# Designing a nanobody against a winged helix-turn-helix regulator

How does a binder grip a surface where oily side chains lie among charged ones? It must cover the nonpolar groups without leaving the charges short of water or partners. That is the problem posed by this patch, mostly strands and loops, on a winged helix-turn-helix transcriptional regulator from Candidatus Thermoplasmatota.

Target sequence: MRISARSKVGRILKAIQDNYPISVSELSKLLGMGERELKSILNELEKRGIIGLDVLPDKAYPRILVPLSFYEASEEQRRFVKRRKRKKVRELPGYL

Starting nanobody (VHH): QVQLQESGGGLVQPGGSLTLSCAASGYTDGIRYMGWFRQAPGKENEGVAAIFVKNDKTTYADSVKGRFTISRDNAKDTVYLRMNSLKPEDTAIYYCASAGSSYGSPYYEDYWGQGTQVTVSS

Predicted structure:
Amino acid sequence: MRISARSKVGRILKAIQDNYPISVSELSKLLGMGERELKSILNELEKRGIIGLDVLPDKAYPRILVPLSFYEASEEQRRFVKRRKRKKVRELPGYL
Amino acid sequence: QVQLQESGGGLVQPGGSLTLSCAASGYTDGIRYMGWFRQAPGKENEGVAAIFVKNDKTTYADSVKGRFTISRDNAKDTVYLRMNSLKPEDTAIYYCASAGSSYGSPYYEDYWGQGTQVTVSS
Repeated sequence: MRISARSKVGRILKAIQDNYPISVSELSKLLGMGERELKSILNELEKRGIIGLDVLPDKAYPRILVPLSFYEASEEQRRFVKRRKRKKVRELPGYL
Repeated sequence: QVQLQESGGGLVQPGGSLTLSCAASGYTDGIRYMGWFRQAPGKENEGVAAIFVKNDKTTYADSVKGRFTISRDNAKDTVYLRMNSLKPEDTAIYYCASAGSSYGSPYYEDYWGQGTQVTVSS
């Protein structure tokens, strides 16, 4: 999975990777993100099979289930670069 | 892959003590945590205690804090659950559990033992 290190989801996944074992409540404090918002995002990532939630005796601990590759450019900068590449591809013969 | 083998269950009187053991074998280098879960008759499975391999951080259910202690052998392939001041409510099948990556796999897998019965009865 490639993801921007500057995106909200990218910051969450990088914090999990770098700080494991880390609980959801510890992750909330580390990221300065409300627990409700964080839990909502983690549940979506779990549904997608990107993370698992270890419900251990005290708290839930996210673990990464897929290979991750981070890039530093924002999604906006990445979309800007893609638009320029698409313009050049449209100018080349043989592209659809 | 990892195999987990529990031992140390049995019958004990209220207030008594038992120590459970869980030996891990196979590809143990990828294990992230080892722990104990229990299931009492007619009840859902619940977590009891766990220990993280990276830093030996431990966690306990509120119902067992101060009475149960999880520890890991220096060889790092065996965990113990020392259970003191046992109550009838502690009666359950106790399962060893772990999670980690398989050899050559980027994915985590969950592993479970077959369980050991603990019975607390006068």

All structures and binding outcomes here are computer predictions, not laboratory measurements. Each mutant is made from the incumbent, the best design so far, and every mutation falls in the nanobody's binding loops, CDR1, CDR2 and CDR3. Numbering is sequential along each chain, not by an antibody scheme.

1. What happens with Lys54→Pro and Asn55→Asp in CDR2, plus Asp110→Tyr in CDR3? Predicted binding is far weaker than for the starting design. Originally, binder Lys54 hydrogen-bonds to the backbone of target Tyr20, and binder Asn55 rests against target Pro21. Proline cannot donate a hydrogen bond and may distort the loop, but the mutant has no reliable pose to inspect.

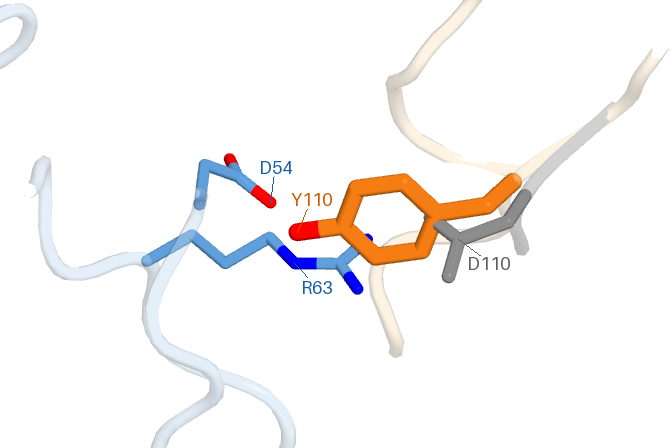
Asp110→Tyr is overlaid on the starting pose near target Asp54 and Arg63, with the old side chain gray, the new one orange and target residues blue. Each close-up shows one of several predicted models, with close polar atoms joined by dashes; a bond that most other predictions lack is treated as absent in the text.

2. How does CDR2 respond to Ala50→Asp, Asn55→Asp and Lys57→Leu? The mutant ranks far lower and cannot be placed with confidence. In the incumbent, binder Ala50 touches target Leu56, while binder Lys57 forms a salt bridge with target Glu26. Putting a charge against leucine while removing a charge pair plausibly spoils both contacts.

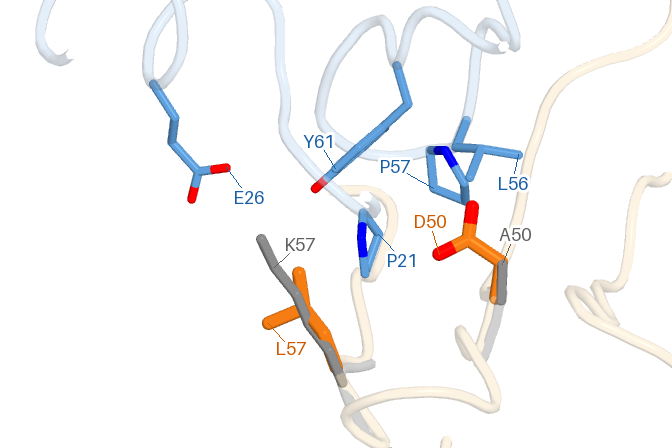
Lys57→Leu and Ala50→Asp are overlaid near target Glu26, Leu56 and Tyr61.

3. What about Tyr33→Thr in CDR1, with Phe52→Val and Thr59→Arg in CDR2? This scores far below the incumbent, with no dependable pose. Binder Tyr33 normally covers target Asp54 and Leu56, Phe52 lies among target Tyr20, Pro21, Leu56 and Tyr61, and Thr59 meets target Pro57. Shrinking both rings probably gives up much of that packing.

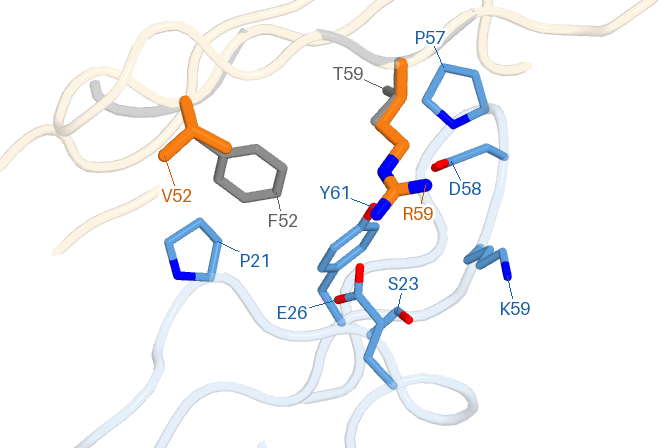
Thr59→Arg and Phe52→Val are overlaid near target Pro21, Pro57, Asp58 and Tyr61.

4. Where do Phe52→Pro, Asn55→Arg and Thr59→Asn lead? They are predicted to impair binding severely. All three replace CDR2 residues that touch the target's loops, and proline both removes an aromatic ring and constrains the backbone. With the pose uncertain, their effects cannot be separated.

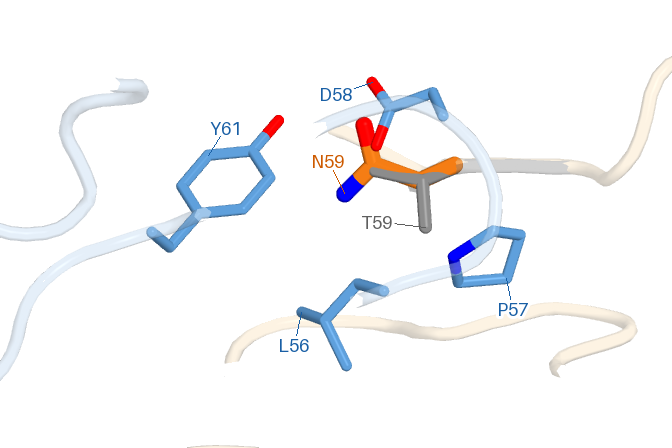
Thr59→Asn is overlaid near target Leu56, Pro57 and Asp58.

5. What follows from Phe52→Asp with Ala99→Arg in CDR3? Predicted binding is much weaker, and no convincing complex emerges. Binder Ala99 has no consistent contact to lose, whereas aspartate at 52 would face a largely nonpolar patch. Burying that charge is a likely cost, although the bulky arginine may contribute.

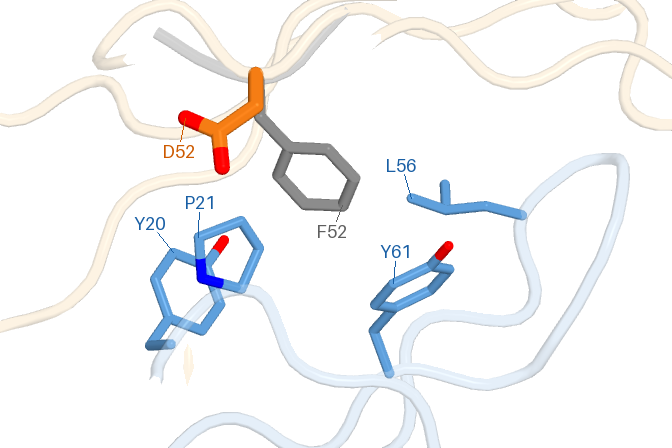
Phe52→Asp is overlaid among target Tyr20, Pro21, Leu56 and Tyr61.

6. How do Arg32→Tyr in CDR1 and Tyr107→Arg and Tyr108→Ser in CDR3 fare? The mutant ranks higher and becomes the incumbent. Where binder Arg32 only grazes target Tyr20, the new tyrosine lies against target Arg63. Binder Ser108 trades the old ring's packing on that arginine for a hydrogen bond and also touches target Leu65. Position 107 makes no lasting contact either way. A better fit around target Arg63 may explain the gain.

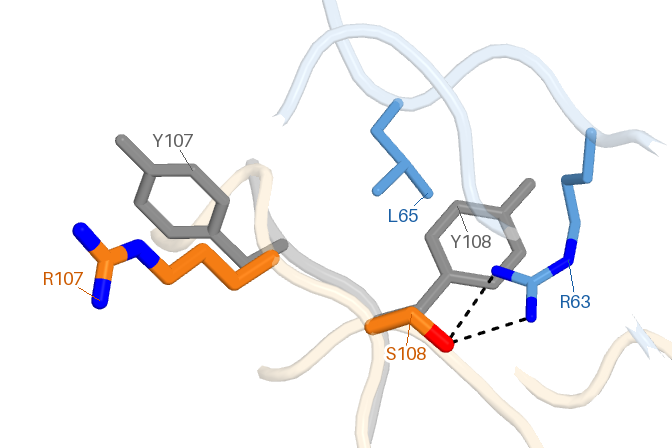
Tyr108→Ser and Tyr107→Arg appear with target Arg63 and Leu65.

7. What is the effect of Val53→Thr in CDR2 with Gly100→Ala and Asp110→Lys in CDR3? Predicted binding is stronger, and all three are carried forward. From previously unengaged positions, binder Lys110 forms a salt bridge with target Asp54 and Ala100 brushes target Arg63, while Thr53 stays clear. Binder Tyr32 and Tyr33 gain hydrogen bonds to the target's Pro62 backbone and Asp54, respectively. Better polar pairing is a reasonable explanation.

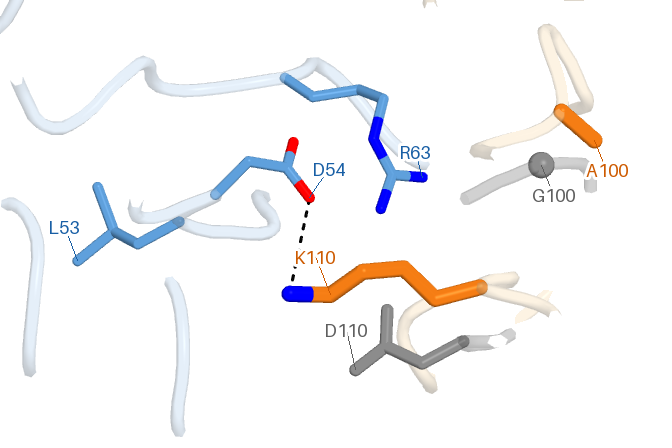
Asp110→Lys and Gly100→Ala appear with target Leu53, Asp54 and Arg63.

8. What do Tyr33→Gly, Gly104→Leu and Lys110→Thr do? They are predicted to be very damaging, leaving no trustworthy pose. Target Asp54 loses two partners, and target Leu56 loses the tyrosine's cover. Binder Gly104, in CDR3, shares a backbone hydrogen bond with target Leu65 in the incumbent, and leucine might disturb that geometry.

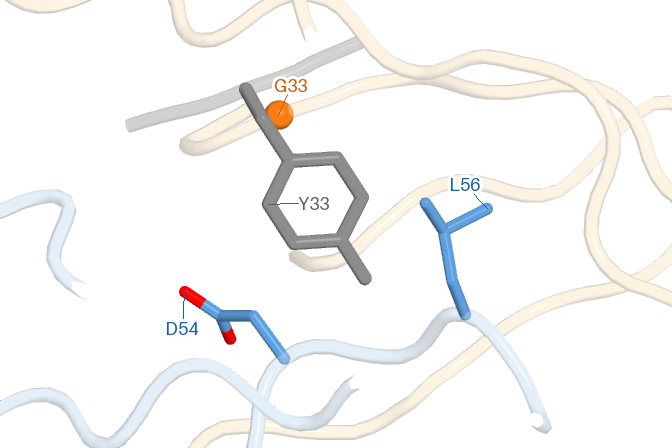
Tyr33→Gly is shown beside target Asp54 and Leu56.

9. How does CDR3 take Ser102→Leu, Tyr103→Ala and Ser108→Glu? The mutant ranks about level, so the incumbent stays. Binder position 103 loses its packing on target Val66 and Pro67, and 102 loses its faint contacts. Position 108, disengaged in the current incumbent, gains a salt bridge to target Arg63 and packing on target Leu65. Gains and losses may cancel.

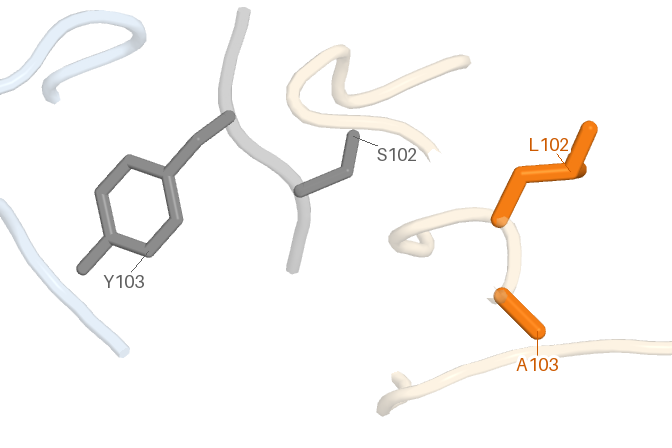
Tyr103→Ala and Ser102→Leu are shown with no target residue near enough to draw.

10. What comes of Phe52→Asn, Gly104→Asp and Ser108→Trp? The mutant scores far below the incumbent and docks differently. Binder positions 52 and 104 leave the target, while Trp108 settles against target Val55, Leu56 and Pro57. That new packing apparently cannot make up for the lost aromatic contacts and backbone hydrogen bond.

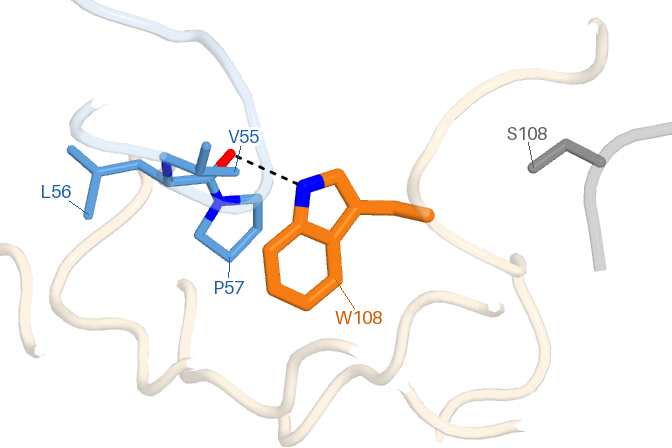
Ser108→Trp appears with target Val55, Leu56 and Pro57.

11. How do Lys54→Leu, Lys57→Arg and Ser105→Asn compare with the incumbent? Predicted binding is weaker. Binder Leu54 still touches target Tyr20 but loses the hydrogen bond to its backbone, and position 105 in CDR3 loses a glancing contact with target Leu65. Binder Arg57 keeps the bridge to target Glu26 and adds a bond to the backbone of target Pro21, so suspicion falls more on the leucine.

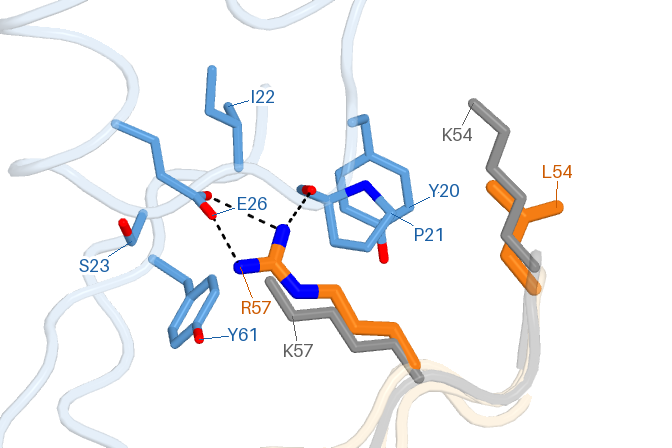
Lys57→Arg and Lys54→Leu appear with target Tyr20, Pro21, Glu26 and Tyr61.

12. What if Lys54→Glu accompanies Tyr103→Phe? The pair ranks lower. Binder Glu54 touches target Pro21 but lacks lysine's bond to the backbone of target Tyr20, consistent with a preference for a hydrogen-bond donor. However, the ring at 103 also moves, from target Val66 and Pro67 to target Tyr20 and Ile64, so either mutation could matter.

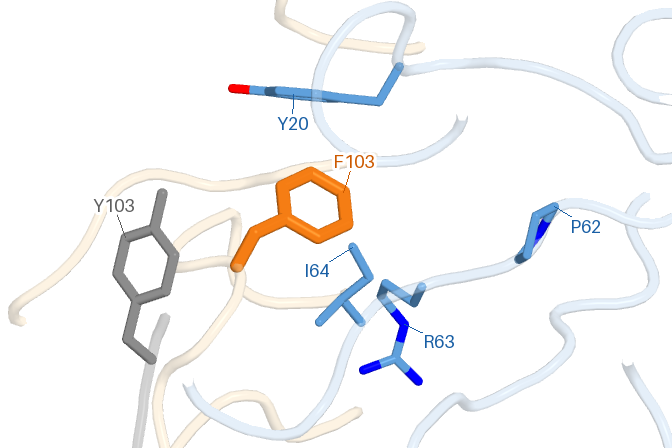
Tyr103→Phe is shown with target Tyr20, Pro62, Arg63 and Ile64.

13. Where do Ala99→Val, Ser108→Phe and Lys110→Glu leave the design? They are predicted to impair binding. Target Asp54 loses its salt bridge and its hydrogen bond from binder Tyr33, and it may repel the new glutamate. Binder Val99 and Phe108 merely skim target Arg63, against which Ala99 sits in the incumbent.

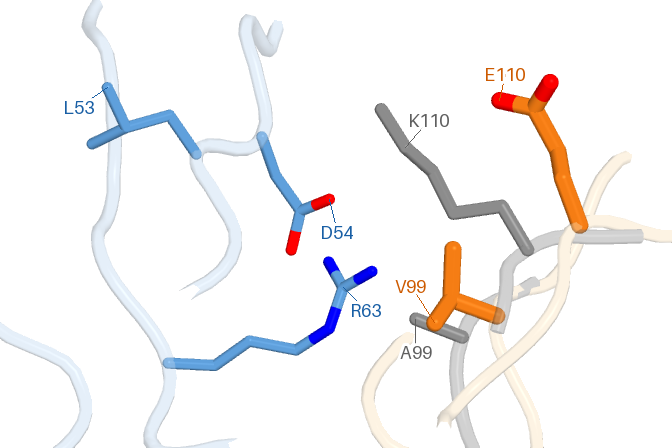
Ala99→Val and Lys110→Glu appear with target Leu53, Asp54 and Arg63.

14. What about Tyr33→Ile, Ala99→Val and Ser102→Phe? These are predicted to be tolerated, ranking about the same, and the incumbent remains. The pose shifts, and binder positions 99 and 102 make little or no contact. Binder Ile33 still lies against target Asp54 and Leu56 without a hydrogen bond, suggesting that bulk matters more here than tyrosine's hydroxyl.

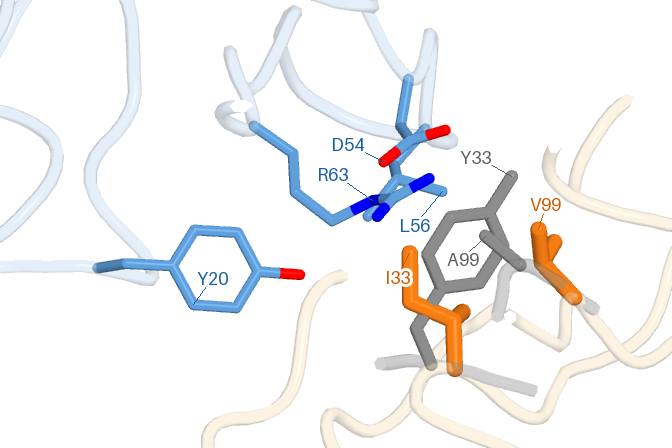
Tyr33→Ile and Ala99→Val appear with target Asp54, Leu56 and Arg63.

15. How do Tyr103→Phe and Pro106→Val in CDR3 play out? Predicted binding is essentially unchanged, and neither is kept. The ring still touches target Pro67 while exchanging target Val66 for Ile64, and position 106 loses only a marginal contact with target Gly49. Neither the hydroxyl nor the proline seems essential.

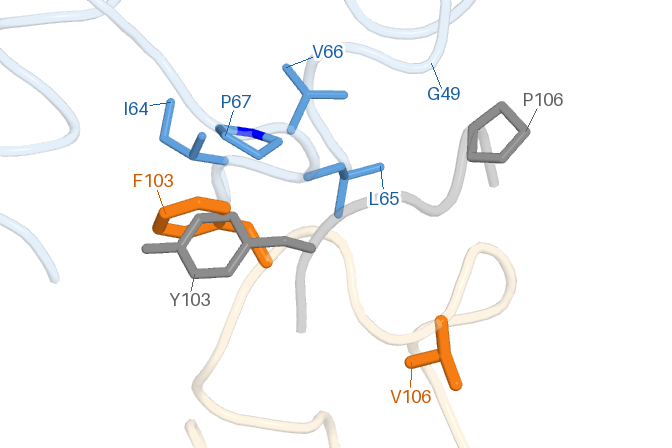
Tyr103→Phe and Pro106→Val appear with target Gly49, Ile64, Val66 and Pro67.

16. What results from Phe52→Asp with Tyr103→Met? The mutant ranks far lower, and its placement is uncertain. Other replacements at 103 occur in tolerated mutants, so the likelier cause is putting a carboxylate where binder Phe52 meets target Pro21, Leu56 and Tyr61.

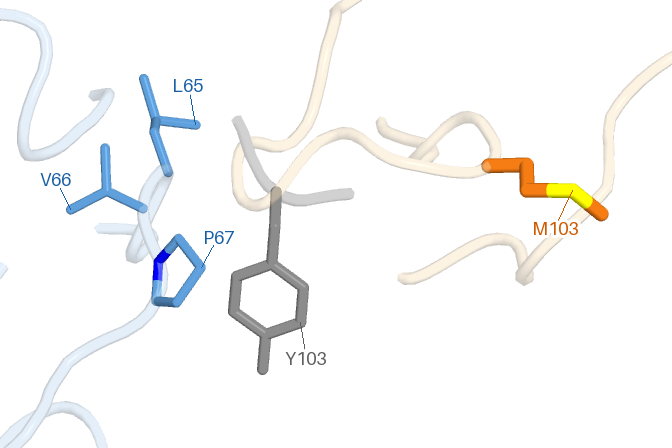
Tyr103→Met is overlaid near target Leu65, Val66 and Pro67.

17. What happens with Asp56→Gly in CDR2 and Tyr103→Gly in CDR3? Predicted binding is far stronger, making this the incumbent. Binder position 56 has no stable contact before or after, and 103 gives up target Val66 and Pro67. Binder Phe52 regains target Tyr20 and Arg107 reaches target Leu65, but other contacts vanish, including binder Lys110's salt bridge. The contacts do not explain so large a gain, though glycine may let the loops settle more comfortably.

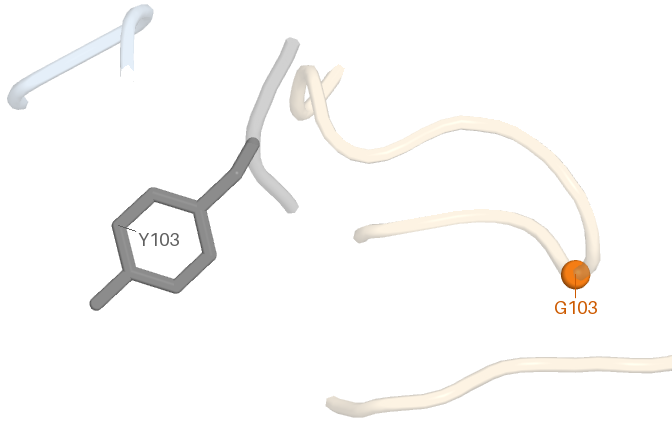
Tyr103→Gly is shown with no target residue near enough to draw.

18. How do Asn55→Thr, Thr59→Gly and Arg107→Lys fare? They score far below the incumbent. Binder Thr55 and Lys107 preserve contacts with target Pro21 and Leu65, respectively, and binder Lys110's salt bridge even returns. Binder Gly59 only grazes target Pro57 and Asp58, whereas threonine rests against the latter. Lost packing or a looser CDR2 may be responsible, but the contacts leave the size of the drop unexplained.

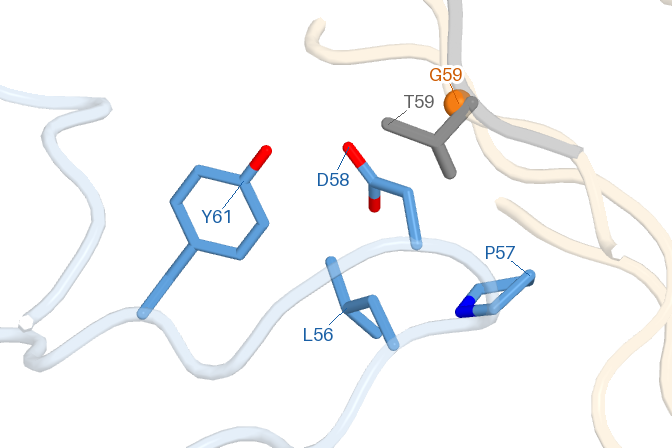
Thr59→Gly appears with target Leu56, Pro57, Asp58 and Tyr61.

The best design is mutant 17, which ranks far above the start and has a confidently predicted interface. It carries Arg32→Tyr, Val53→Thr, Asp56→Gly, Gly100→Ala, Tyr103→Gly, Tyr107→Arg, Tyr108→Ser and Asp110→Lys.

Final sequence: QVQLQESGGGLVQPGGSLTLSCAASGYTDGIYYMGWFRQAPGKENEGVAAIFTKNGKTTYADSVKGRFTISRDNAKDTVYLRMNSLKPEDTAIYYCASAASSGGSPRSEKYWGQGTQVTVSS

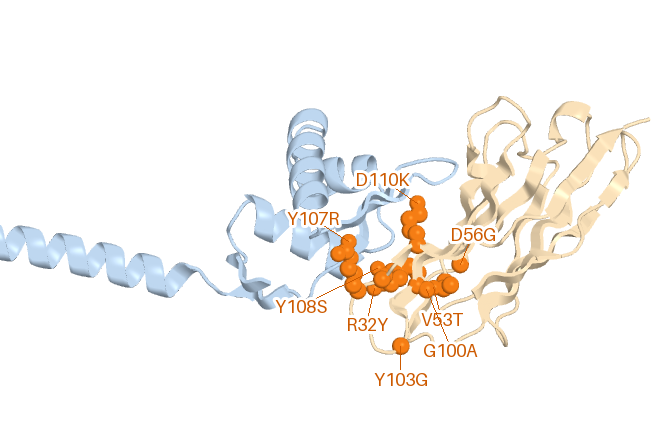
The whole final complex shows the target in pale blue and the binder in pale orange, with side chains that differ from the start as orange spheres.

What, then, does this target want? Because mutations come in groups, each preference is an inference. The predictions favor an aromatic ring at binder position 52 among target Tyr20, Pro21, Leu56 and Tyr61, since every mutant replacing that phenylalanine ranks far lower. Beside it, they favor a small nonpolar residue at 50 and a substantial one at 33, tyrosine or possibly isoleucine, over target Leu56.

Around this core, the favored binder offers a hydrogen-bond donor at 54 to the backbone of target Tyr20 and a positive charge at 57 to target Glu26. It keeps Asn55 and Thr59 against the target's loops. Its Tyr32, Ala99 and Ser108 surround target Arg63, and its Arg107 leans on target Leu65. Glycines at binder positions 56 and 103 are favored as a pair. Lysine at 110 is retained, although its salt bridge appears dispensable.

The predictions argue against acidic residues at binder positions 50, 52 and 54, against stripping the side chain from 33 or 59, and against replacing binder Gly104. Above all, they favor keeping the nonpolar core covered and the polar groups around it paired.